User: The target is a DUF1018 domain-containing protein, possibly just one domain of it, and the binder is a nanobody.

Target sequence: MDARISNDQIACIWTLARKLGMDRDDVHAMAKVASLKDLSMAGAIQMIDLLKEMAGQEVNTVPRGKPTPGEMAKINALMHQLGWDDERLRAFIEKRFHVSHPRFMTDKTARMVIEALKAMAAGGRGERKEAKR

Starting nanobody: QVQLQESGGGLVQAGGSLRLSCAASGTIFESFFAGWYRQAPGKERELVASIIRLPIKFYADSVKGRFTISRDNAKNTVYLQMNSLKPEDTAVYYCAVLGVQEGPPNNFKFYWGQGTQVTVSS

The predicted pose of the binder on its target:
């Protein structure tokens, strides 16, 4: 059930590649695919993050489909309220949402993680209930 | 694993030259990308020069014609030749390489050096 790379992500990759002086063969060798259309959404996010790091500074846009800074801040606040460290959060997200690391979440997944963490925090006094049904 | 060590920094008079070296240790060396970056106090890190595969080089506008990046794969070393240095070039200079790890097609690792100070006095 892998989301595919979006057209916006494809455009972002080419824009960053041009700024770095990369040609078509460089982009495909880095992506390890014959066509960018073969990348998953998670693969495209990682490649865009690497291209930004190669360029020496962050490109100022949140890629389409990535969690907003506000969503990430909420996750961090909730995990601290629950007493969780980063590894416990990573394991939770991987087990429940099949995302190997929080940096690879979509905005949809981040919202679902927020709701799950809120339910755990709200139910922590004396009773814990699975909010998932 | 790759470790990078920069050398060749120091104090130099304006108009002078320095050659920075970035030696890689470990089992590499077929990095896809190698780059030199600099960060002056209070400023963001800036890509100064990079080399992608064999022929493709990039230079920031502020250093074109003065700086030259090169690579010696036999020595696992990337160089930055800096000529006609200006006080504005004063910064910590970092090298970095993009390596590819086994696993999913998008499993890359970016390796950084520890930095070398370049100070250009008038």
């Amino acid at each position: 059930m892998d989301a595919r790379i979006s057209n916006d992500q494809i455009a972002c990759i080419w824009t960053l590649a041009r700024k770095l002086g990369m040609d078509r063969d460089d982009v495909h060798a880095m992506a390890k695919v014959a066509s960018l259309k073969d990348l998953s959404m998670a693969g495209a996010i990682q490649m865009i993050d690497l291209l930004k790091e190669m360029a020496g500074q962050e490109v100022n846009t949140v890629p389409r489909g990535k969690p907003t800074p506000g969503e990430m801040a909420k996750i961090n606040a909730l995990m601290h309220q629950l007493g969780w460290d980063d590894e416990r959060l990573r394991a939770f997200i991987e087990k429940r949402f099949h995302v190997s690391h929080p940096r690879f979440m979509t905005d949809k997944t981040a919202r679902m993680v927020i709701e799950a963490l809120k339910a755990m925090a709200a139910g922590g006094r004396g009773e814990r209930k699975e909010a998932k049904r | 694993q790759v470790q990078l060590q920069e050398s060749g920094g120091g104090l130099v008079q304006a108009g002078g030259s320095l050659r920075l070296s970035c030696a890689a240790s470990g089992t590499i060396f077929e990095s896809f990308f190698a780059g030199w970056y600099r960060q002056a106090p209070g400023k963001e890190r800036e890509l100064v020069a990079s080399i992608i595969r064999l022929p493709i080089k990039f230079y920031a506008d502020s250093v074109k014609g003065r700086f030259t990046i090169s690579r010696d794969n036999a020595k696992n070393t990337v160089y930055l030749q800096m000529n006609s240095l200006k006080p504005e070039d004063t910064a910590v200079y970092y090298c970095a390489v993009l390596g590819v790890q086994e696993g999913p097609p998008n499993n890359f690792k970016f390796y950084w050096g520890q930095g070398t100070q370049v100070t250009v006095s008038s």

What is the site like?

Expert: It spans helices and loops around target residues 19 to 32 and 50 to 58, mixing charged and hydrophobic side chains. Numbering is sequential along each chain, without an antibody scheme. All structures and binding effects here are computed and would need experimental confirmation.

User: Each round mutates the baseline, the best binder so far. Verdict on R53Y with Q101D?

Expert: Predicted to be detrimental. CDR2 loses a positive charge and CDR3 gains a negative one. Neither the starting design nor this variant docks convincingly, so contacts cannot explain the drop.

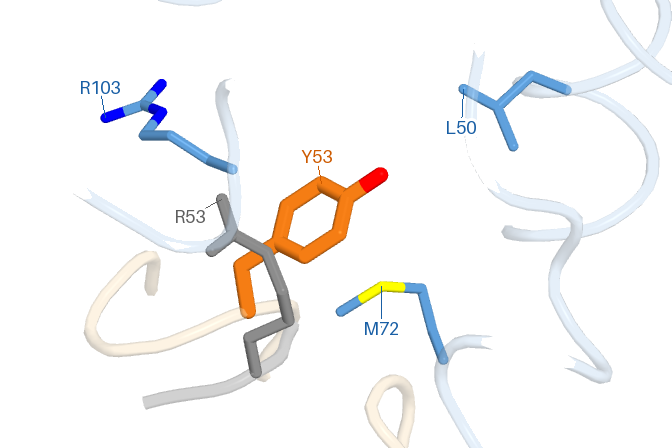
R53Y near target L50, M72 and R103, with old side chains gray, new ones orange and target residues blue. Here and below, any dashes link polar atoms that lie close in one sampled model; some don't hold up in repeat predictions, and the text doesn't count them.

User: Is R53Y alone predicted to be affinity-enhancing, affinity-reducing or neutral?

Expert: Affinity-reducing, in the prediction. Replacing arginine with tyrosine is unfavorable even without Q101D, though there is still no reliable pose to interpret.

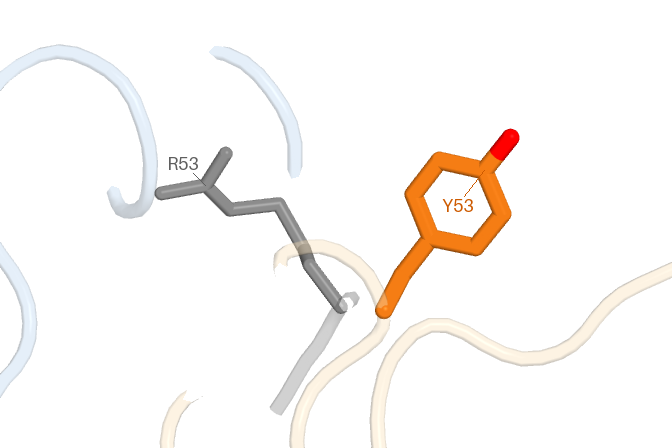
R53Y, with no target residue close enough to draw.

User: Would F33W with F58W be expected to raise or lower binding?

Expert: Lower it, according to the prediction. These enlarge aromatic rings in CDR1 and CDR2, but the binder's placement stays uncertain, and neither can be singled out.

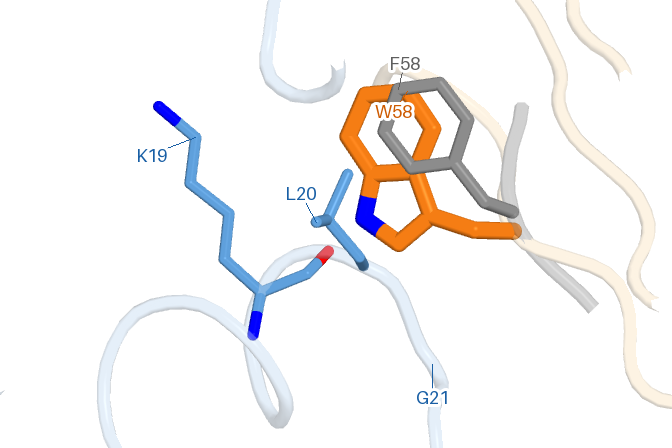
F58W near target K19, L20 and G21.

User: Verdict on I52L with F108W?

Expert: Neutral, as modelled. Reshaping a CDR2 hydrophobe and enlarging a CDR3 ring leaves the docking unresolved. The starting design remains the baseline.

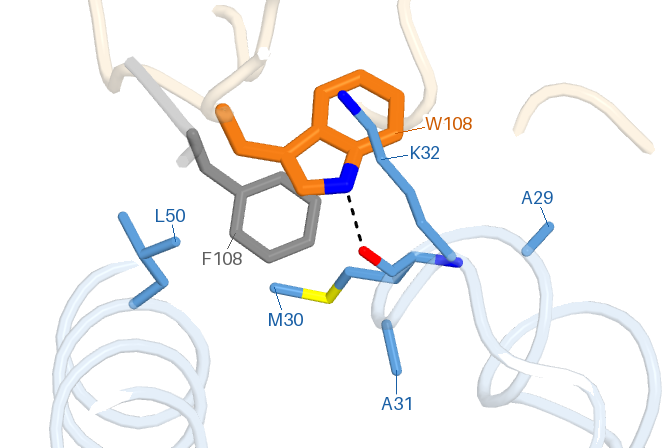
F108W near target A29, M30, A31, K32 and L50.

User: How would you classify F110L?

Expert: As predicted to enhance affinity. A credible pose emerges, with the new CDR3 leucine resting against target E53 and M54. A smaller, branched hydrophobe may fit the methionine and the glutamate's carbon chain better than a rigid ring. F110L enters the baseline.

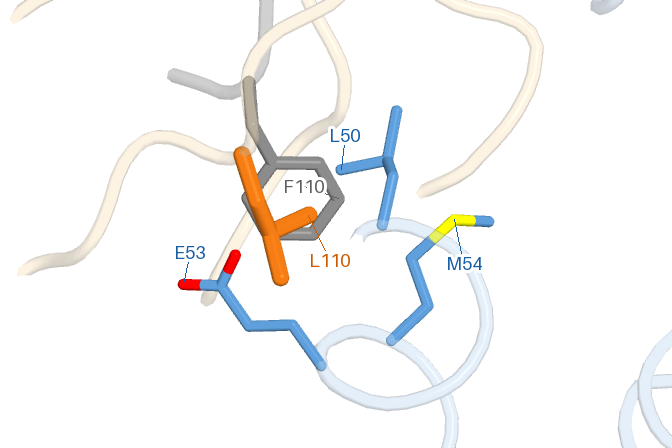
F110L near target L50, E53 and M54.

User: Is F33L with F108Y predicted to raise or lower binding against that baseline?

Expert: Lower it sharply, as modelled. Binder F33 lies against target L20 and M54, and binder F108 against target M30. With one ring removed and the other given a hydroxyl, the pose becomes unreliable. Either mutation could be disturbing this hydrophobic packing.

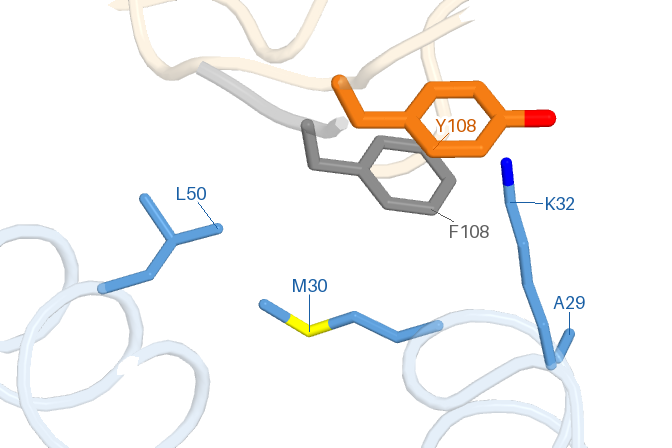
F108Y near target A29, M30, K32 and L50.

User: Verdict on R53Y, now in the F110L background?

Expert: Strongly detrimental, by prediction. Here binder R53 forms a salt bridge with target D26. Tyrosine cannot supply that charge, which plausibly explains why the variant has no dependable pose.

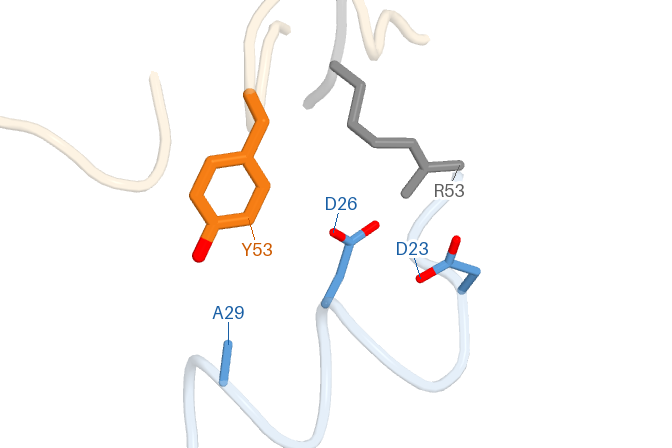
R53Y near target D23, D26 and A29.

User: Classify R53F for me.

Expert: Strongly affinity-reducing, as computed. The salt bridge to target D26 is again gone, along with any clear docking. Both aromatics fare badly, which points to the loss of arginine more than to tyrosine's hydroxyl.

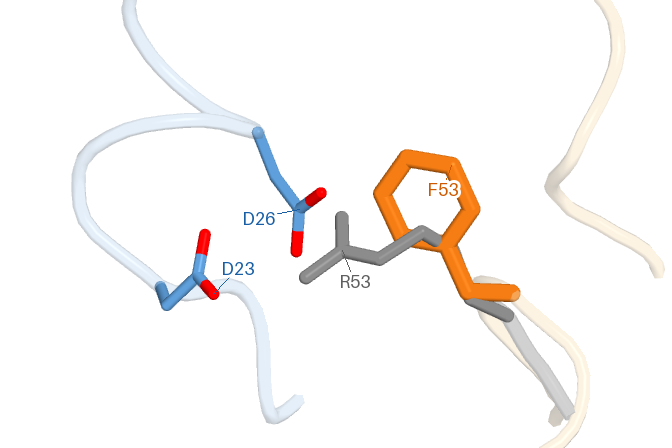
R53F near target D23 and D26.

User: Would N106D with L110N be expected to raise or lower binding?

Expert: A steep fall is expected. In CDR3, N106 only grazes target K32, while L110 covers target E53 and M54. The variant cannot be placed reliably. Making position 110 polar is a plausible cause, but the added aspartate is not tested separately.

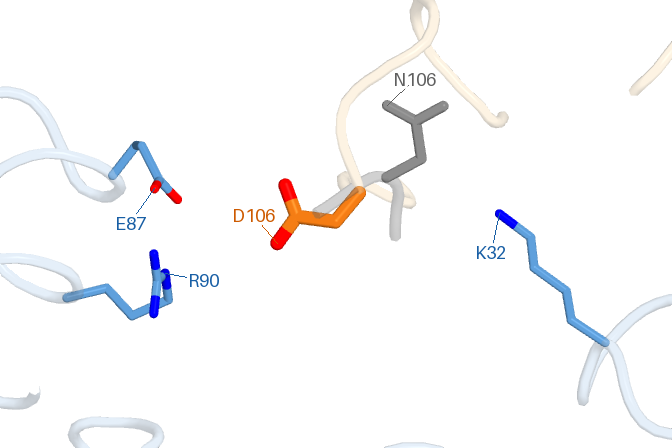
N106D near target K32, E87 and R90.

User: Verdict on L54R with I56R?

Expert: Predicted to be beneficial. In CDR2, L54 makes no lasting contact and I56 merely brushes target G21, D23 and D26. Now binder R54 forms a salt bridge with target D23. Binder R56 lies along that aspartate, pairs with it and with target D26, and hydrogen-bonds to the target's G21 backbone. Binder F32 also settles against target D26. Positive charge appears to suit this acidic patch, and both mutations carry forward with shared credit.

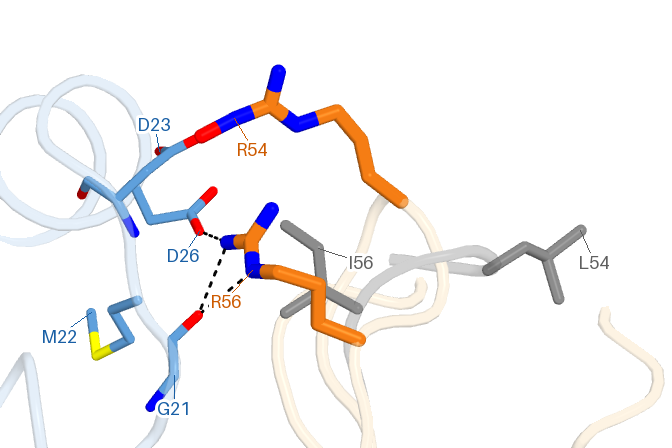
I56R and L54R near target G21, M22, D23 and D26.

User: Where does F32R fall: enhancing, reducing or neutral?

Expert: Neutral, in the prediction. The CDR1 phenylalanine nestles against target M22, D26 and M30, whereas arginine finds no stable partner. The contacts do not explain why that loss costs so little. The baseline keeps F32.

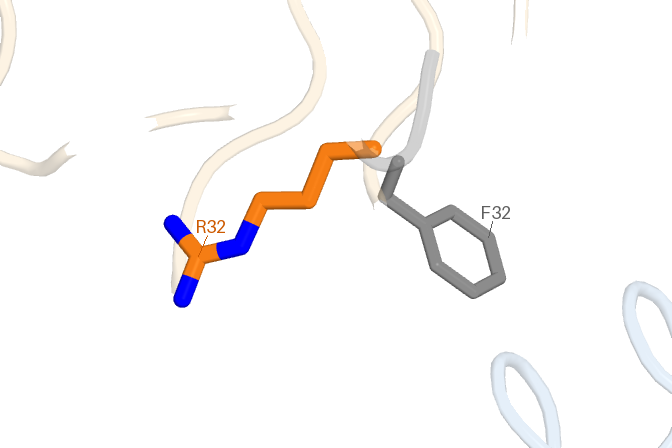
F32R, with no target residue within drawing range.

User: Would F108A be expected to raise or lower binding?

Expert: Neither; it is predicted to leave binding about the same. Binder F108 leans on target M30 and K32, while alanine only skims target M30 and L50, and binder F32 loses target D26. Other CDR3 residues may compensate: L98 reaches target M30, V100 meets target K32, and Q101 makes a backbone hydrogen bond with that lysine. The baseline stands.

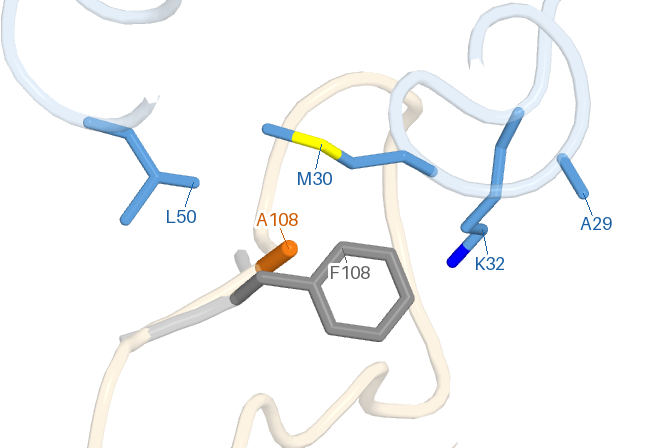
F108A near target A29, M30, K32 and L50.

User: Verdict on F33I with N106S?

Expert: Heavily detrimental, as modelled. The pose shifts, and binder position 33 trades target L20 for M22 while keeping M54. The backbone hydrogen bond at binder position 106 moves from target K32 to Q46. Framework residues Y37 and L47 lose their packing on target G56 and A55, respectively, suggesting a poorer fit overall.

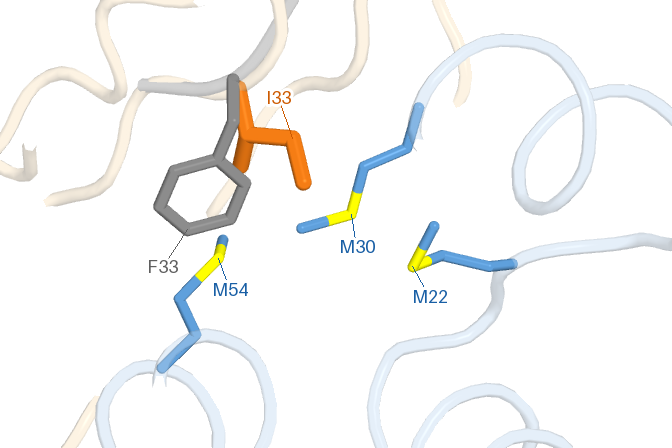
F33I near target M22, M30 and M54.

User: How does F33Y with R56K classify?

Expert: As neutral for predicted affinity. Tyrosine keeps target M54 but loses L20. Lysine stops packing along target D23, yet preserves the salt bridges to target D23 and D26 and the hydrogen bond to G21. Binder L47 loses target A55. Keeping the ring and the charge may be enough, but neither mutation is adopted.

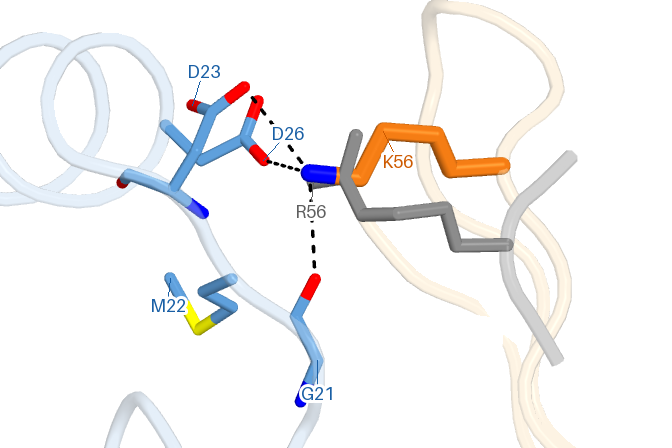
R56K near target G21, M22, D23 and D26.

User: Is F33I alone predicted to raise or lower binding?

Expert: Lower it greatly, as computed. Without the ring against target L20 and M54, no trustworthy pose remains, so the damage does not require N106S. Shorter, branched isoleucine probably cannot replace a flat aromatic face here.

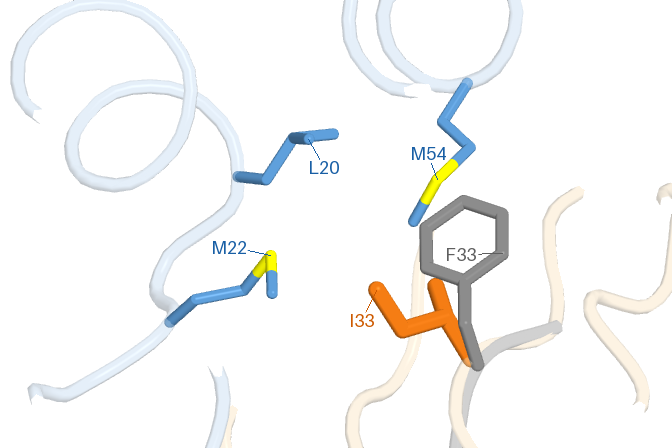
F33I near target L20, M22 and M54.

User: Verdict on F108L with K109R?

Expert: Computed to be beneficial. In CDR3, leucine keeps target M30 but releases K32. Arginine just reaches target L50, where lysine had no consistent contact, and binder F33 loses target L20. These small shifts do not clearly explain the gain or show which mutation supplies it. Both join the baseline.

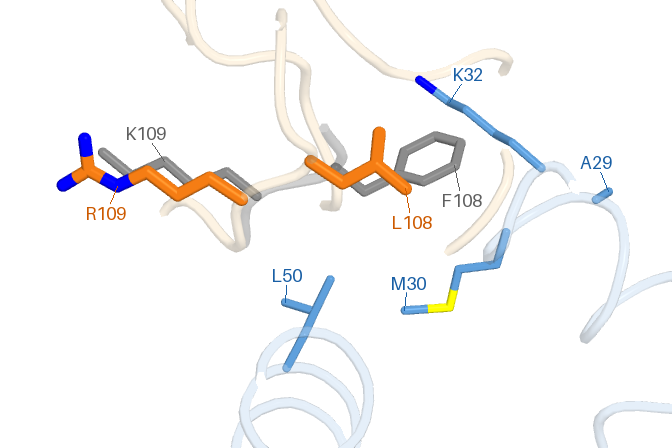
F108L and K109R near target A29, M30, K32 and L50.

User: And how would you classify F58Y with L110G?

Expert: As predicted to reduce affinity. Binder position 58 loses its faint contact with target K19 and L20. Glycine only grazes target L50, E53 and M54, giving up leucine's packing on the latter two. Binder F32 loses target M22 and D26, and binder Y37 loses target G56. Binder E30 gains a salt bridge to target K32, and binder F33 and I52 pick up target L20 and G21, apparently without compensating. The missing leucine is a likely cause, though F58Y may contribute.

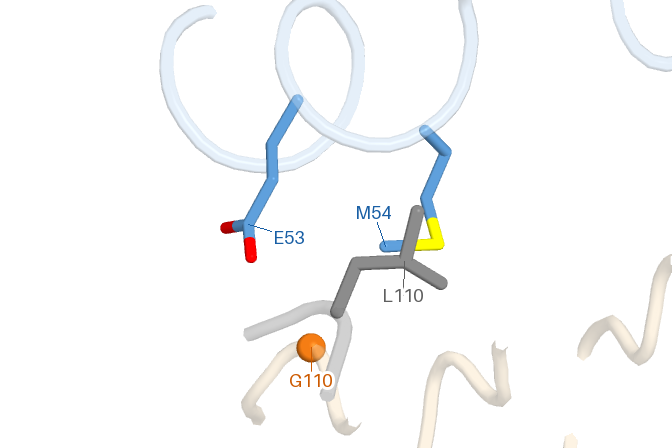
L110G near target E53 and M54.

User: Which design is best overall?

Expert: The one carrying L54R, I56R, F108L, K109R and F110L. Its predicted binding is far better than the start's, with moderate confidence in the interface.

Final sequence: QVQLQESGGGLVQAGGSLRLSCAASGTIFESFFAGWYRQAPGKERELVASIIRRPRKFYADSVKGRFTISRDNAKNTVYLQMNSLKPEDTAVYYCAVLGVQEGPPNNLRLYWGQGTQVTVSS

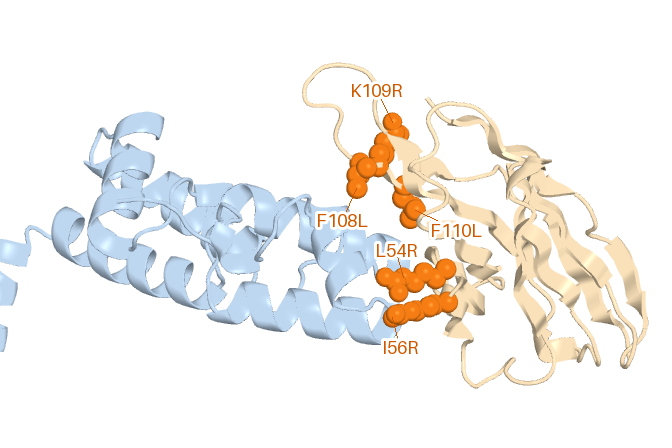
The final complex, with the target pale blue, the binder pale orange and side chains that differ from the start as orange spheres.

User: What does this target want from a binder?

Expert: The predictions favor a positively charged CDR2 beside a hydrophobic surface. In the final model, binder R53, R54 and R56 pair with target D26, D25 and D23, respectively. Arginine at 53 looks especially important, while lysine seems acceptable at 56.

They also favor an aromatic at binder position 33 against target M54, and leucine at 110 against target E53 and M54. Binder F32 and L108 meet target M30, though both positions tolerate substitution, and binder L98 meets target L50. The framework helps too: Y37 contacts target M54 and G56, L47 contacts target A55, and W112 packs against and hydrogen-bonds to target E53.

The predictions argue against aromatics at binder position 53 and isoleucine at 33. Leucine at 33 and asparagine or glycine at 110 also look risky, though each appears only alongside another mutation.